The target is a probable Fe(2+)-trafficking protein from Gammaproteobacteria: MSKIFCKKYQTELDALNIAPVPGEKGQYIKDNYSAKAWSDWLDLQTMLINENQLDLSNKENRKWLNDQMEKYLNNSDYQKPSGYIPQ

The starting binder is a nanobody: QVQLVETGGGLVQAGGSLRLSCAASGNISSLFIMGWYRQAPGKQRELVAAILNNGSTNYADSVQGRFTISRDNAKNAVYLQMNSLTPEDTAVYFCNALRIAWVVDDDDDLYWGQGTQVTVSS

Computed backbone of the complex, before any changes:
């Protein structure tokens, strides 16, 4: 299992085996964030979609969700769903 | 390229049930969310139910408790069980899939079926 220095958790953690999404954005995530950071984002993303009943066919909702991802990965102020416990 | 094919629509009396099915084909790897939308005459299309690839679901308030969405990830198919139907549920129902959960300005990963008519008579 390869290791990477995870920019979110600021420590060495298991790397992603494959880019989690296509394109340059996916490669950037794979190169800079651990499998744990991505898995934790997916859990948060699910809570955000459900708590806000997001209609993801709407570009503005996708934009908002992407902004939450960027804030989460950079440890900035993002919306925290009810019951969410940060790592 | 993804193709979505809906089946199961039709005419049903109020109080009745229908089960919609949607099968995805083509380049279906990494489909993140599938769901159902509906559009009644003269109204905007609205989200009815969605299901993520991890099984998590959400529903419009108007269908909560009456409709159930489910997904077979091995077949990349999504289903909508619709119970206790009322004439207000009459609409064209569209299957929808989204490949990428974070791409802000790119609609190339958003796919729609052709729609299936559901008509609920009183």
């Amino acid at each position: 299992m390869s290791k990477i220095f995870c920019k979110k958790y600021q420590t060495e953690l298991d790397a992603l085996n494959i880019a989690p999404v296509p394109g340059e954005k996916g490669q950037y995530i794979k190169d800079n964030y651990s499998a744990k950071a991505w898995s934790d984002w997916l859990d948060l993303q699910t809570m955000l979609i459900n708590e806000n009943q997001l209609d993801l066919s709407n570009k503005e909702n996708r934009k908002w969700l992407n902004d939450q991802m960027e804030k989460y990965l950079n440890n900035s102020d993002y919306q925290k769903p009810s019951g969410y416990i940060p790592q | 390229q993804v193709q979505l094919v809906e089946t199961g629509g039709g005419l049903v009396q109020a109080g009745g049930s229908l089960r919609l099915s949607c099968a995805a084909s083509g380049n279906i790897s990494s489909l993140f969310i599938m769901g159902w939308y509906r559009q009644a005459p003269g109204k905007q299309r609205e989200l009815v139910a969605a299901i993520l690839n991890n099984g998590s679901t959400n529903y419009a308030d108007s269908v909560q408790g009456r409709f159930t969405i489910s997904r077979d990830n091995a077949k990349n198919a999504v289903y909508l069980q619709m119970n206790s139907l009322t004439p207000e549920d009459t609409a064209v129902y569209f299957c929808n899939a989204l490949r990428i959960a974070w791409v802000v300005d790119d609609d190339d990963d958003l796919y729609w079926g052709q729609g299936t008519q559901v008509t609920v008579s009183s």

The target's site combines helical residues, including Lys25, Gln45, Asn50, Arg62 and Asn66, with loop residues at Pro20 to Pro22 and Gln53 to Ser57. Numbering is sequential along each chain, not by an antibody scheme. All structures and binding outcomes here are computed, not measured.

## Trial 1: Position 101

Problem: Ala101 in the binder's CDR3 grazes the target's Gln45 and Leu65. What does A101P do?

Solution: Predicted affinity is essentially unchanged, and the starting design remains the running best. Proline also brushes the target's Leu56 and Arg62, and the loop seems to tolerate its rigidity.

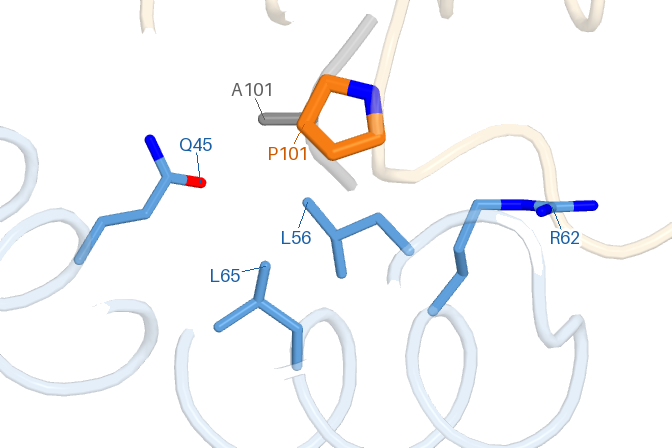
A101P near the target's Gln45, Leu56, Arg62 and Leu65, with the old side chain gray, the new one orange and target residues blue. Dashes in these pictures mark polar contacts in a single prediction; the discussion ignores those that don't recur across predictions.

## Trial 2: CDR1 and CDR3

Problem: Binder Ile33 and Leu98 rest on target Leu56, and Ile100 on Pro22. Leu98 also meets Arg62, while Asp107 forms salt bridges with Lys59 and Arg62. How does I33V/L98F/I100L/D107V fare?

Solution: It ranks lower, with no reliable pose. Removing the acid or reshaping the packing could be responsible.

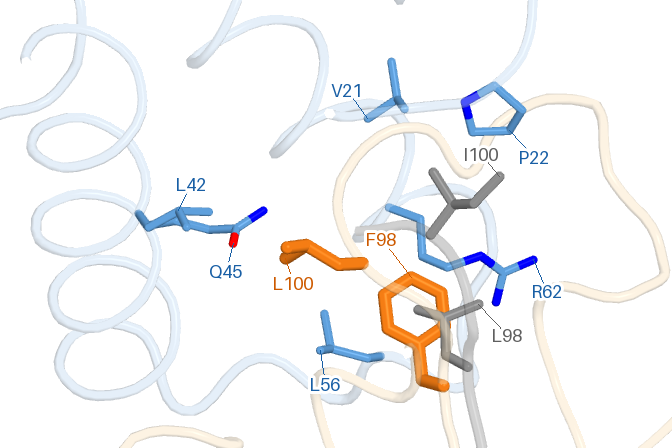
I100L and L98F with target Val21, Pro22, Leu56 and Arg62.

## Trial 3: Position 106

Problem: Asp106 in CDR3 only skims the target's Arg62. Does D106E matter?

Solution: Predicted affinity decreases, and the binder cannot be placed with confidence. The charge is preserved, and so faint a contact does not explain the loss.

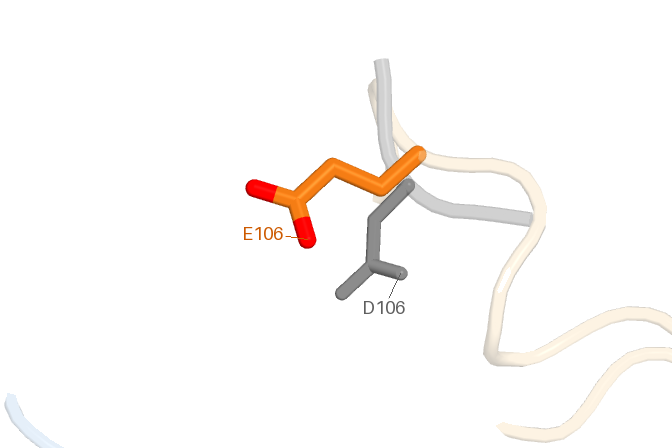
D106E, with no target residue near enough to draw.

## Trial 4: Four hydrophobic residues

Problem: Binder Phe32 packs against target Gln45 and Ile49, Leu98 against Leu56 and Arg62, and Val104 against Lys63. Trp102 lies among Val21, Lys25, Ile29, Trp38, Asn66 and Met69. What follows from F32Y/L98D/W102R/V104R?

Solution: The predicted loss is large, and the pose is uncertain. The arginines may be repelled by the target's lysines, and aspartate may suit Leu56 poorly.

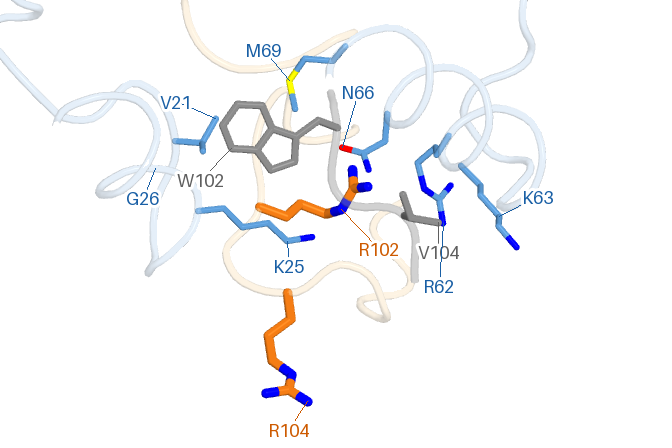
W102R and V104R, laid onto the earlier pose, with target Val21, Lys25, Arg62 and Lys63.

## Trial 5: Position 100

Problem: Ile100 in CDR3 sits against the target's Pro22. What about I100Y?

Solution: Predicted affinity is higher, making this the running best. Tyrosine keeps the contact, and aromatic rings often stack well on proline, a plausible reason. The backbone of binder Trp102 gains a hydrogen bond to target Asn66, while binder Tyr37 loses one to the backbone of target Ser57.

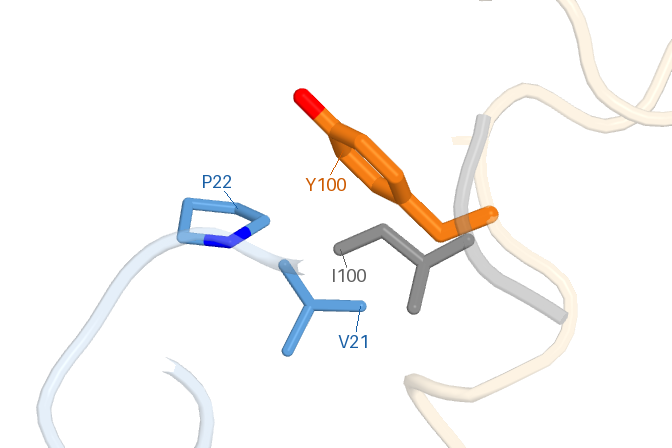
I100Y beside target Val21 and Pro22.

## Trial 6: Position 58

Problem: Asn58 in CDR2 touches and hydrogen-bonds to the target's Asn50. How does N58D compare?

Solution: It ranks far lower and has no dependable pose. Aspartate is almost the same size, so the likely cost is a charge pressed against a neutral patch.

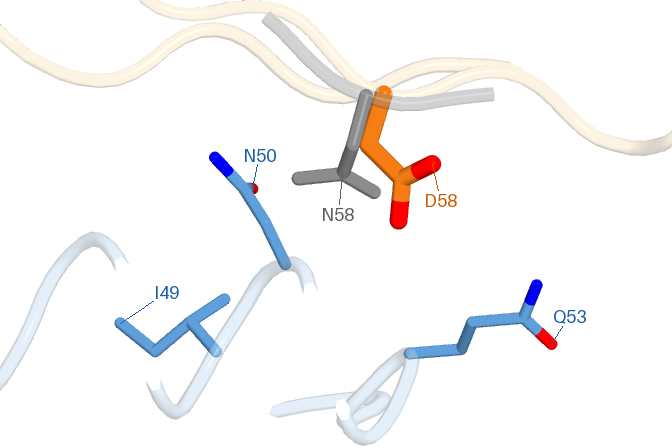
N58D near target Ile49, Asn50 and Gln53.

## Trial 7: CDR2 and CDR3

Problem: Binder Asn58 bonds to target Asn50, and Tyr59's backbone to Gln53. Leu98 meets Leu56 and Arg62, and Trp102 meets Val21, Lys25, Asn66 and Met69. Where does N58A/Y59S/L98W/W102Q rank?

Solution: Predicted affinity is much lower, and the pose is unresolved. Tryptophan may crowd position 98, though no replacement can be singled out.

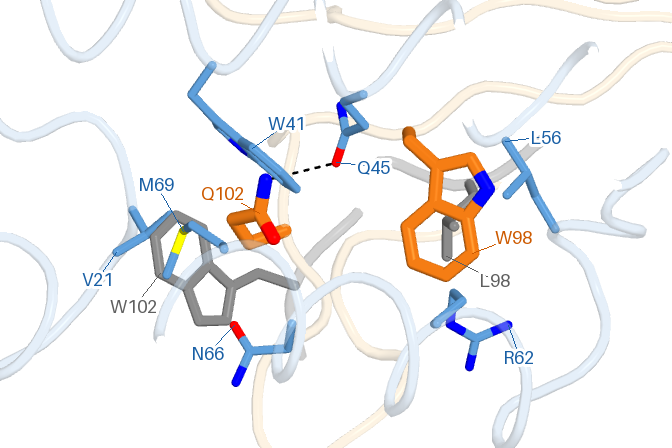
W102Q and L98W with target Val21, Leu56, Arg62 and Met69.

## Trial 8: Both sides of the interface

Problem: Binder Leu52 packs on target Thr46 and Ile49, and Asn54 hydrogen-bonds to Thr46. Trp102 sits as before, and Val104 touches Arg62 and Lys63. What does L52R/N54Q/W102Y/V104G bring?

Solution: The result is a predicted loss. Binder Arg52 bonds to target Thr46 and Tyr102 keeps the old packing, but Gln54 merely grazes Leu42 and Gly104 has no stable contact. Binder Ser56 and Asn58 also release target Asn50. These losses probably outweigh binder Val103's new contacts with target Arg62 and Asn66.

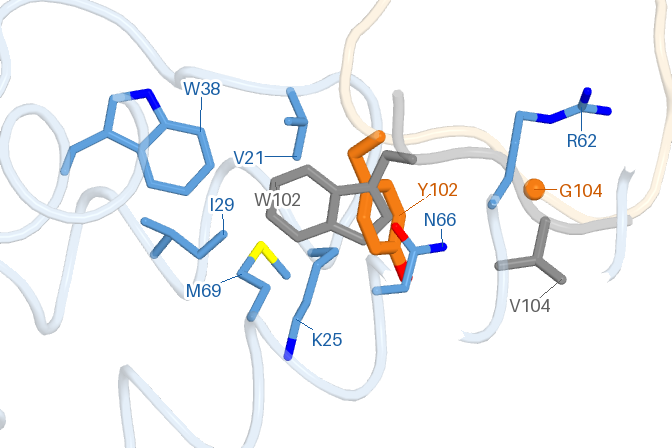
W102Y and V104G with target Val21, Lys25, Arg62 and Asn66.

## Trial 9: Position 102

Problem: Trp102 in CDR3 packs against the target's Val21, Lys25, Asn66 and Met69, with a backbone hydrogen bond to Asn66. What happens with W102E?

Solution: Predicted affinity increases sharply, giving a new running best. Glutamate packs against target Val21, Trp38 and Met69, and its backbone bonds to Lys25 and Asn66. Binder Val103 gains a backbone bond to target Arg62, which loses its salt bridge with binder Asp107. A slimmer, acidic side chain may suit this lysine-flanked spot, although it forms no salt bridge itself.

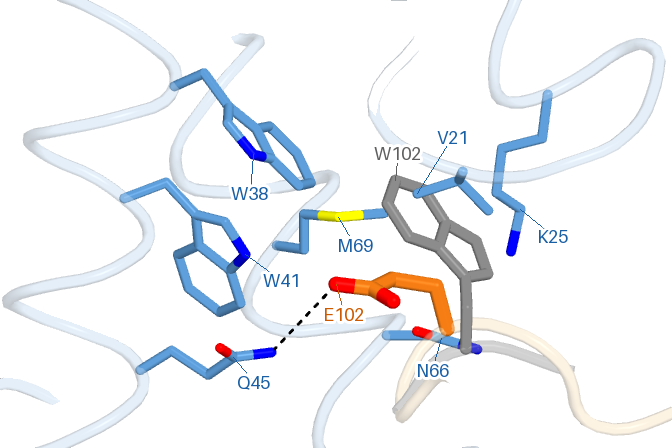
W102E with target Val21, Lys25, Trp38, Asn66 and Met69.

## Trial 10: Position 107

Problem: Binder Asp107 now has no lasting target contact. Does D107R change anything?

Solution: The variant ranks lower, even though binder Ala101 gains a backbone bond to target Asn66. Arginine finds no steady partner either, and the target's nearby Lys59 and Arg62 may repel it.

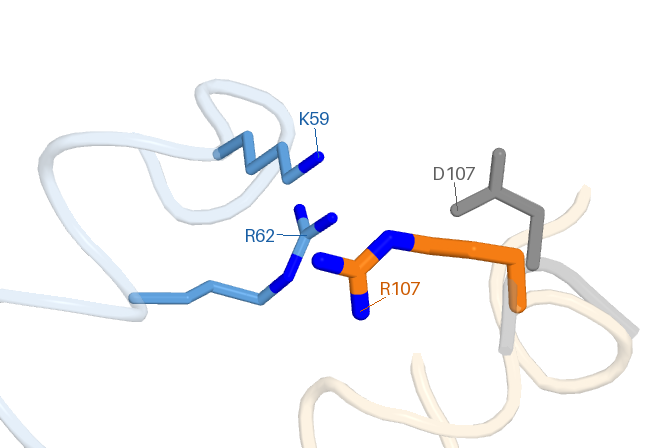
D107R near target Lys59 and Arg62.

## Trial 11: All three CDRs

Problem: Binder Phe32 covers target Gln45, Ile49 and Leu56. Ile33 also meets Leu56, Tyr59's backbone bonds to Gln53, and Leu110 rests on Ser57. How does F32I/I33V/Y59N/L110I perform?

Solution: Predicted affinity decreases steeply, and the pose shifts. Binder Ile110 reaches target Arg62, but Ile32 and Val33 make only glancing contacts, and Asn59 none that lasts. The smaller CDR1 side chains may leave target Leu56 poorly covered.

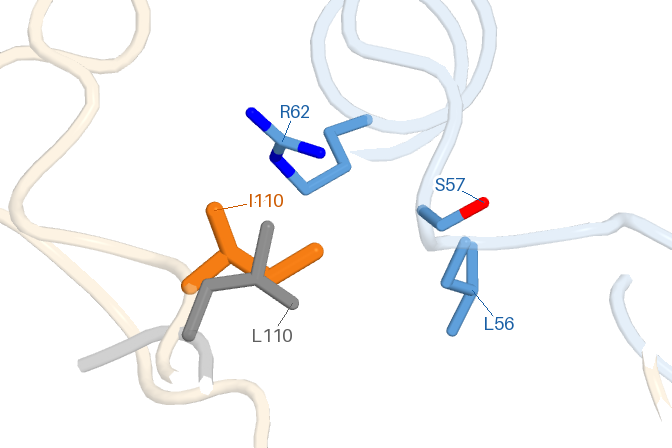
L110I with target Leu56, Ser57 and Arg62.

## Trial 12: Position 58 with CDR3

Problem: Binder Asn58 bonds to target Asn50, Ala101 brushes Gln45, Arg62 and their neighbors, and Asp108 and Asp109 have no steady contacts. What comes of N58L/A101P/D108E/D109Y?

Solution: This is a predicted gain, and the set joins the running best. Binder Leu58 packs on target Gln53 and Tyr109 on Pro22, while Pro101 touches only lightly and Glu108 stays free. Binder Asp107 regains target Arg62, though hydrogen bonds from Asp61 to Gln53 and from Glu102 to Asn66 disappear. The new packing may explain the gain, but credit belongs to the set.

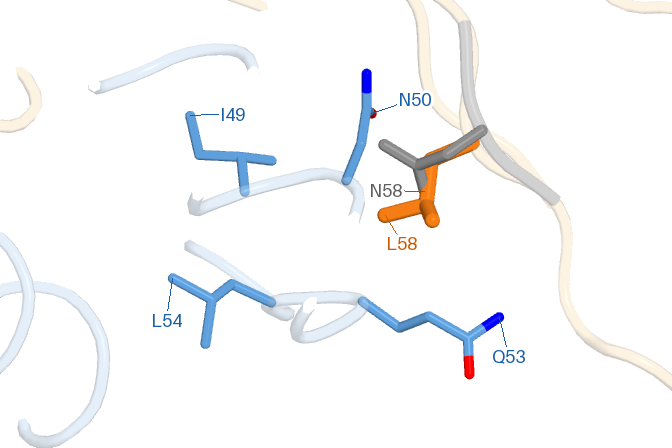
N58L with target Ile49, Asn50, Gln53 and Leu54.

## Trial 13: Position 100 again

Problem: Binder Tyr100 lies against the target's Pro22. What is the effect of Y100K?

Solution: Predicted affinity is far lower. Lysine hydrogen-bonds to the backbone of target Pro20 but gives up the Pro22 packing, and binder Val104 leaves target Asn66. The polar bond is apparently a poor substitute for the ring.

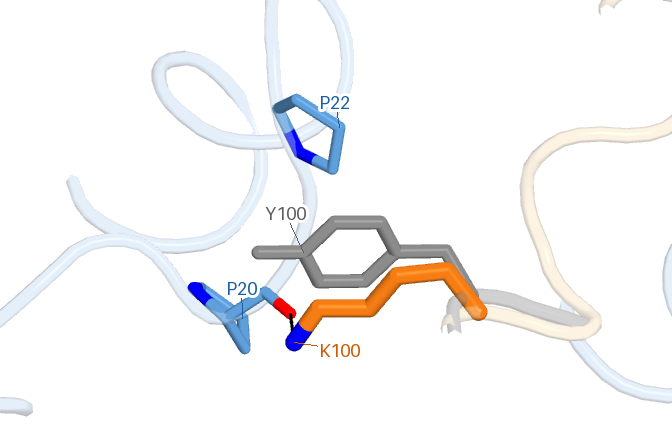
Y100K beside target Pro20 and Pro22.

## Trial 14: Position 57

Problem: Thr57 in CDR2 hardly reaches the target's Asn50. How does T57H rank?

Solution: It ranks about level, so the running best stands. Histidine's contact is equally faint, suggesting a peripheral position.

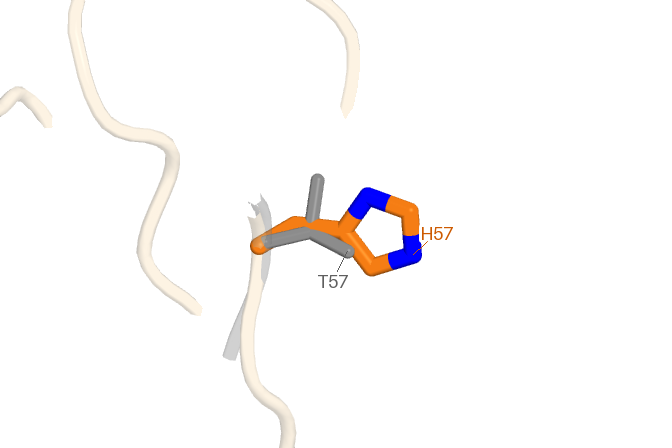
T57H, with no target residue within drawing range.

## Trial 15: Position 59 with CDR3

Problem: Binder Tyr59's backbone bonds to target Gln53, and Leu98 packs on Leu56 and Arg62. Pro101 skims Gln45 and Arg62, and Asp105 skims Lys59. What does Y59F/L98G/P101I/D105Y do?

Solution: A large predicted loss follows, without a trustworthy pose. Glycine removes the side chain at 98 and may loosen the loop, one possible cause among several.

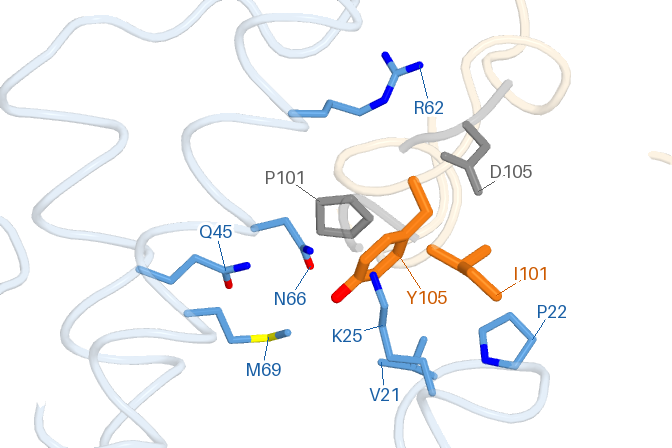
D105Y and P101I, laid onto the earlier pose, with target Pro22, Gln45, Arg62 and Asn66.

## Trial 16: Positions 33, 58, 100 and 102

Problem: Binder Ile33 meets target Leu56, Leu58 meets Gln53, and Tyr100 meets Pro22. Glu102 contacts Val21, Lys25, Trp38 and Met69. How does I33Y/L58N/Y100F/E102T compare?

Solution: Predicted affinity is lower. Binder Tyr33 adds a bond to target Leu56's backbone, and Phe100 packs on Val21 and Pro22. However, Asn58 makes only light contacts, and Thr102 moves to target Gln45 and Leu65. Losing the glutamate or the leucine's packing may be the cost.

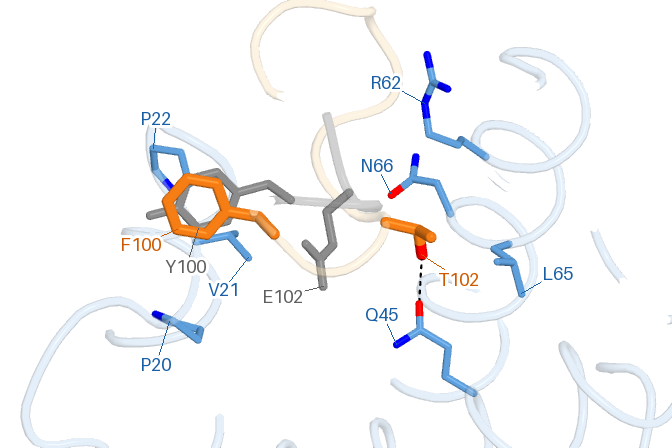
E102T and Y100F with target Val21, Pro22, Gln45 and Leu65.

## What the predictions favor

The best design comes from trial 12 and carries N58L/I100Y/A101P/W102E/D108E/D109Y. It ranks far above the start and has a confidently predicted interface.

Its sequence is: QVQLVETGGGLVQAGGSLRLSCAASGNISSLFIMGWYRQAPGKQRELVAAILNNGSTLYADSVQGRFTISRDNAKNAVYLQMNSLTPEDTAVYFCNALRYPEVVDDDEYLYWGQGTQVTVSS

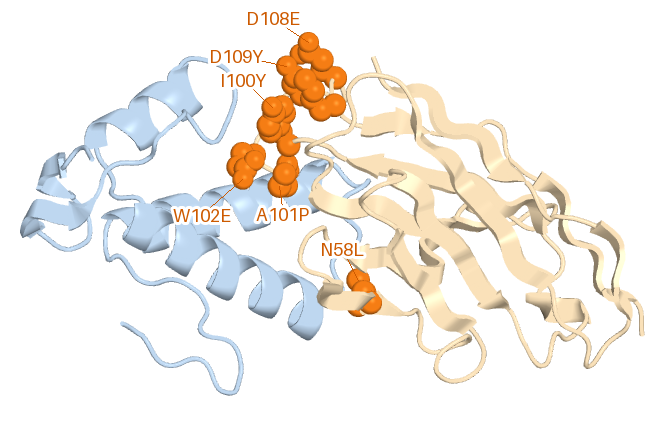
The final complex, with the target pale blue, the binder pale orange and the replaced side chains as orange spheres.

The clearest preferences are in CDR3: tyrosine at 100 against the target's Pro22, and glutamate at 102 among Val21, Lys25, Trp38 and Met69. In CDR2, a neutral residue is favored at 58, where leucine packs on target Gln53, although its benefit is seen only in combination, like that of Tyr109.

The predictions also favor keeping the binder's hydrophobic Phe32, Ile33 and Leu98 around target Leu56, though these too are tested only in groups. Binder Asn54 and Ser56 supply hydrogen bonds to target Thr46 and Asn50, and framework Tyr37 to Asp55 and Ser57. Aspartate is preferred at 106 and 107, near target Arg62.

The replacements to avoid are lysine at 100, arginine at 107, aspartate at 58 and glutamate at 106. More broadly, the predictions favor a CDR3 that covers the target's nonpolar patches and presents acids, rather than positive charges, to its lysines and Arg62.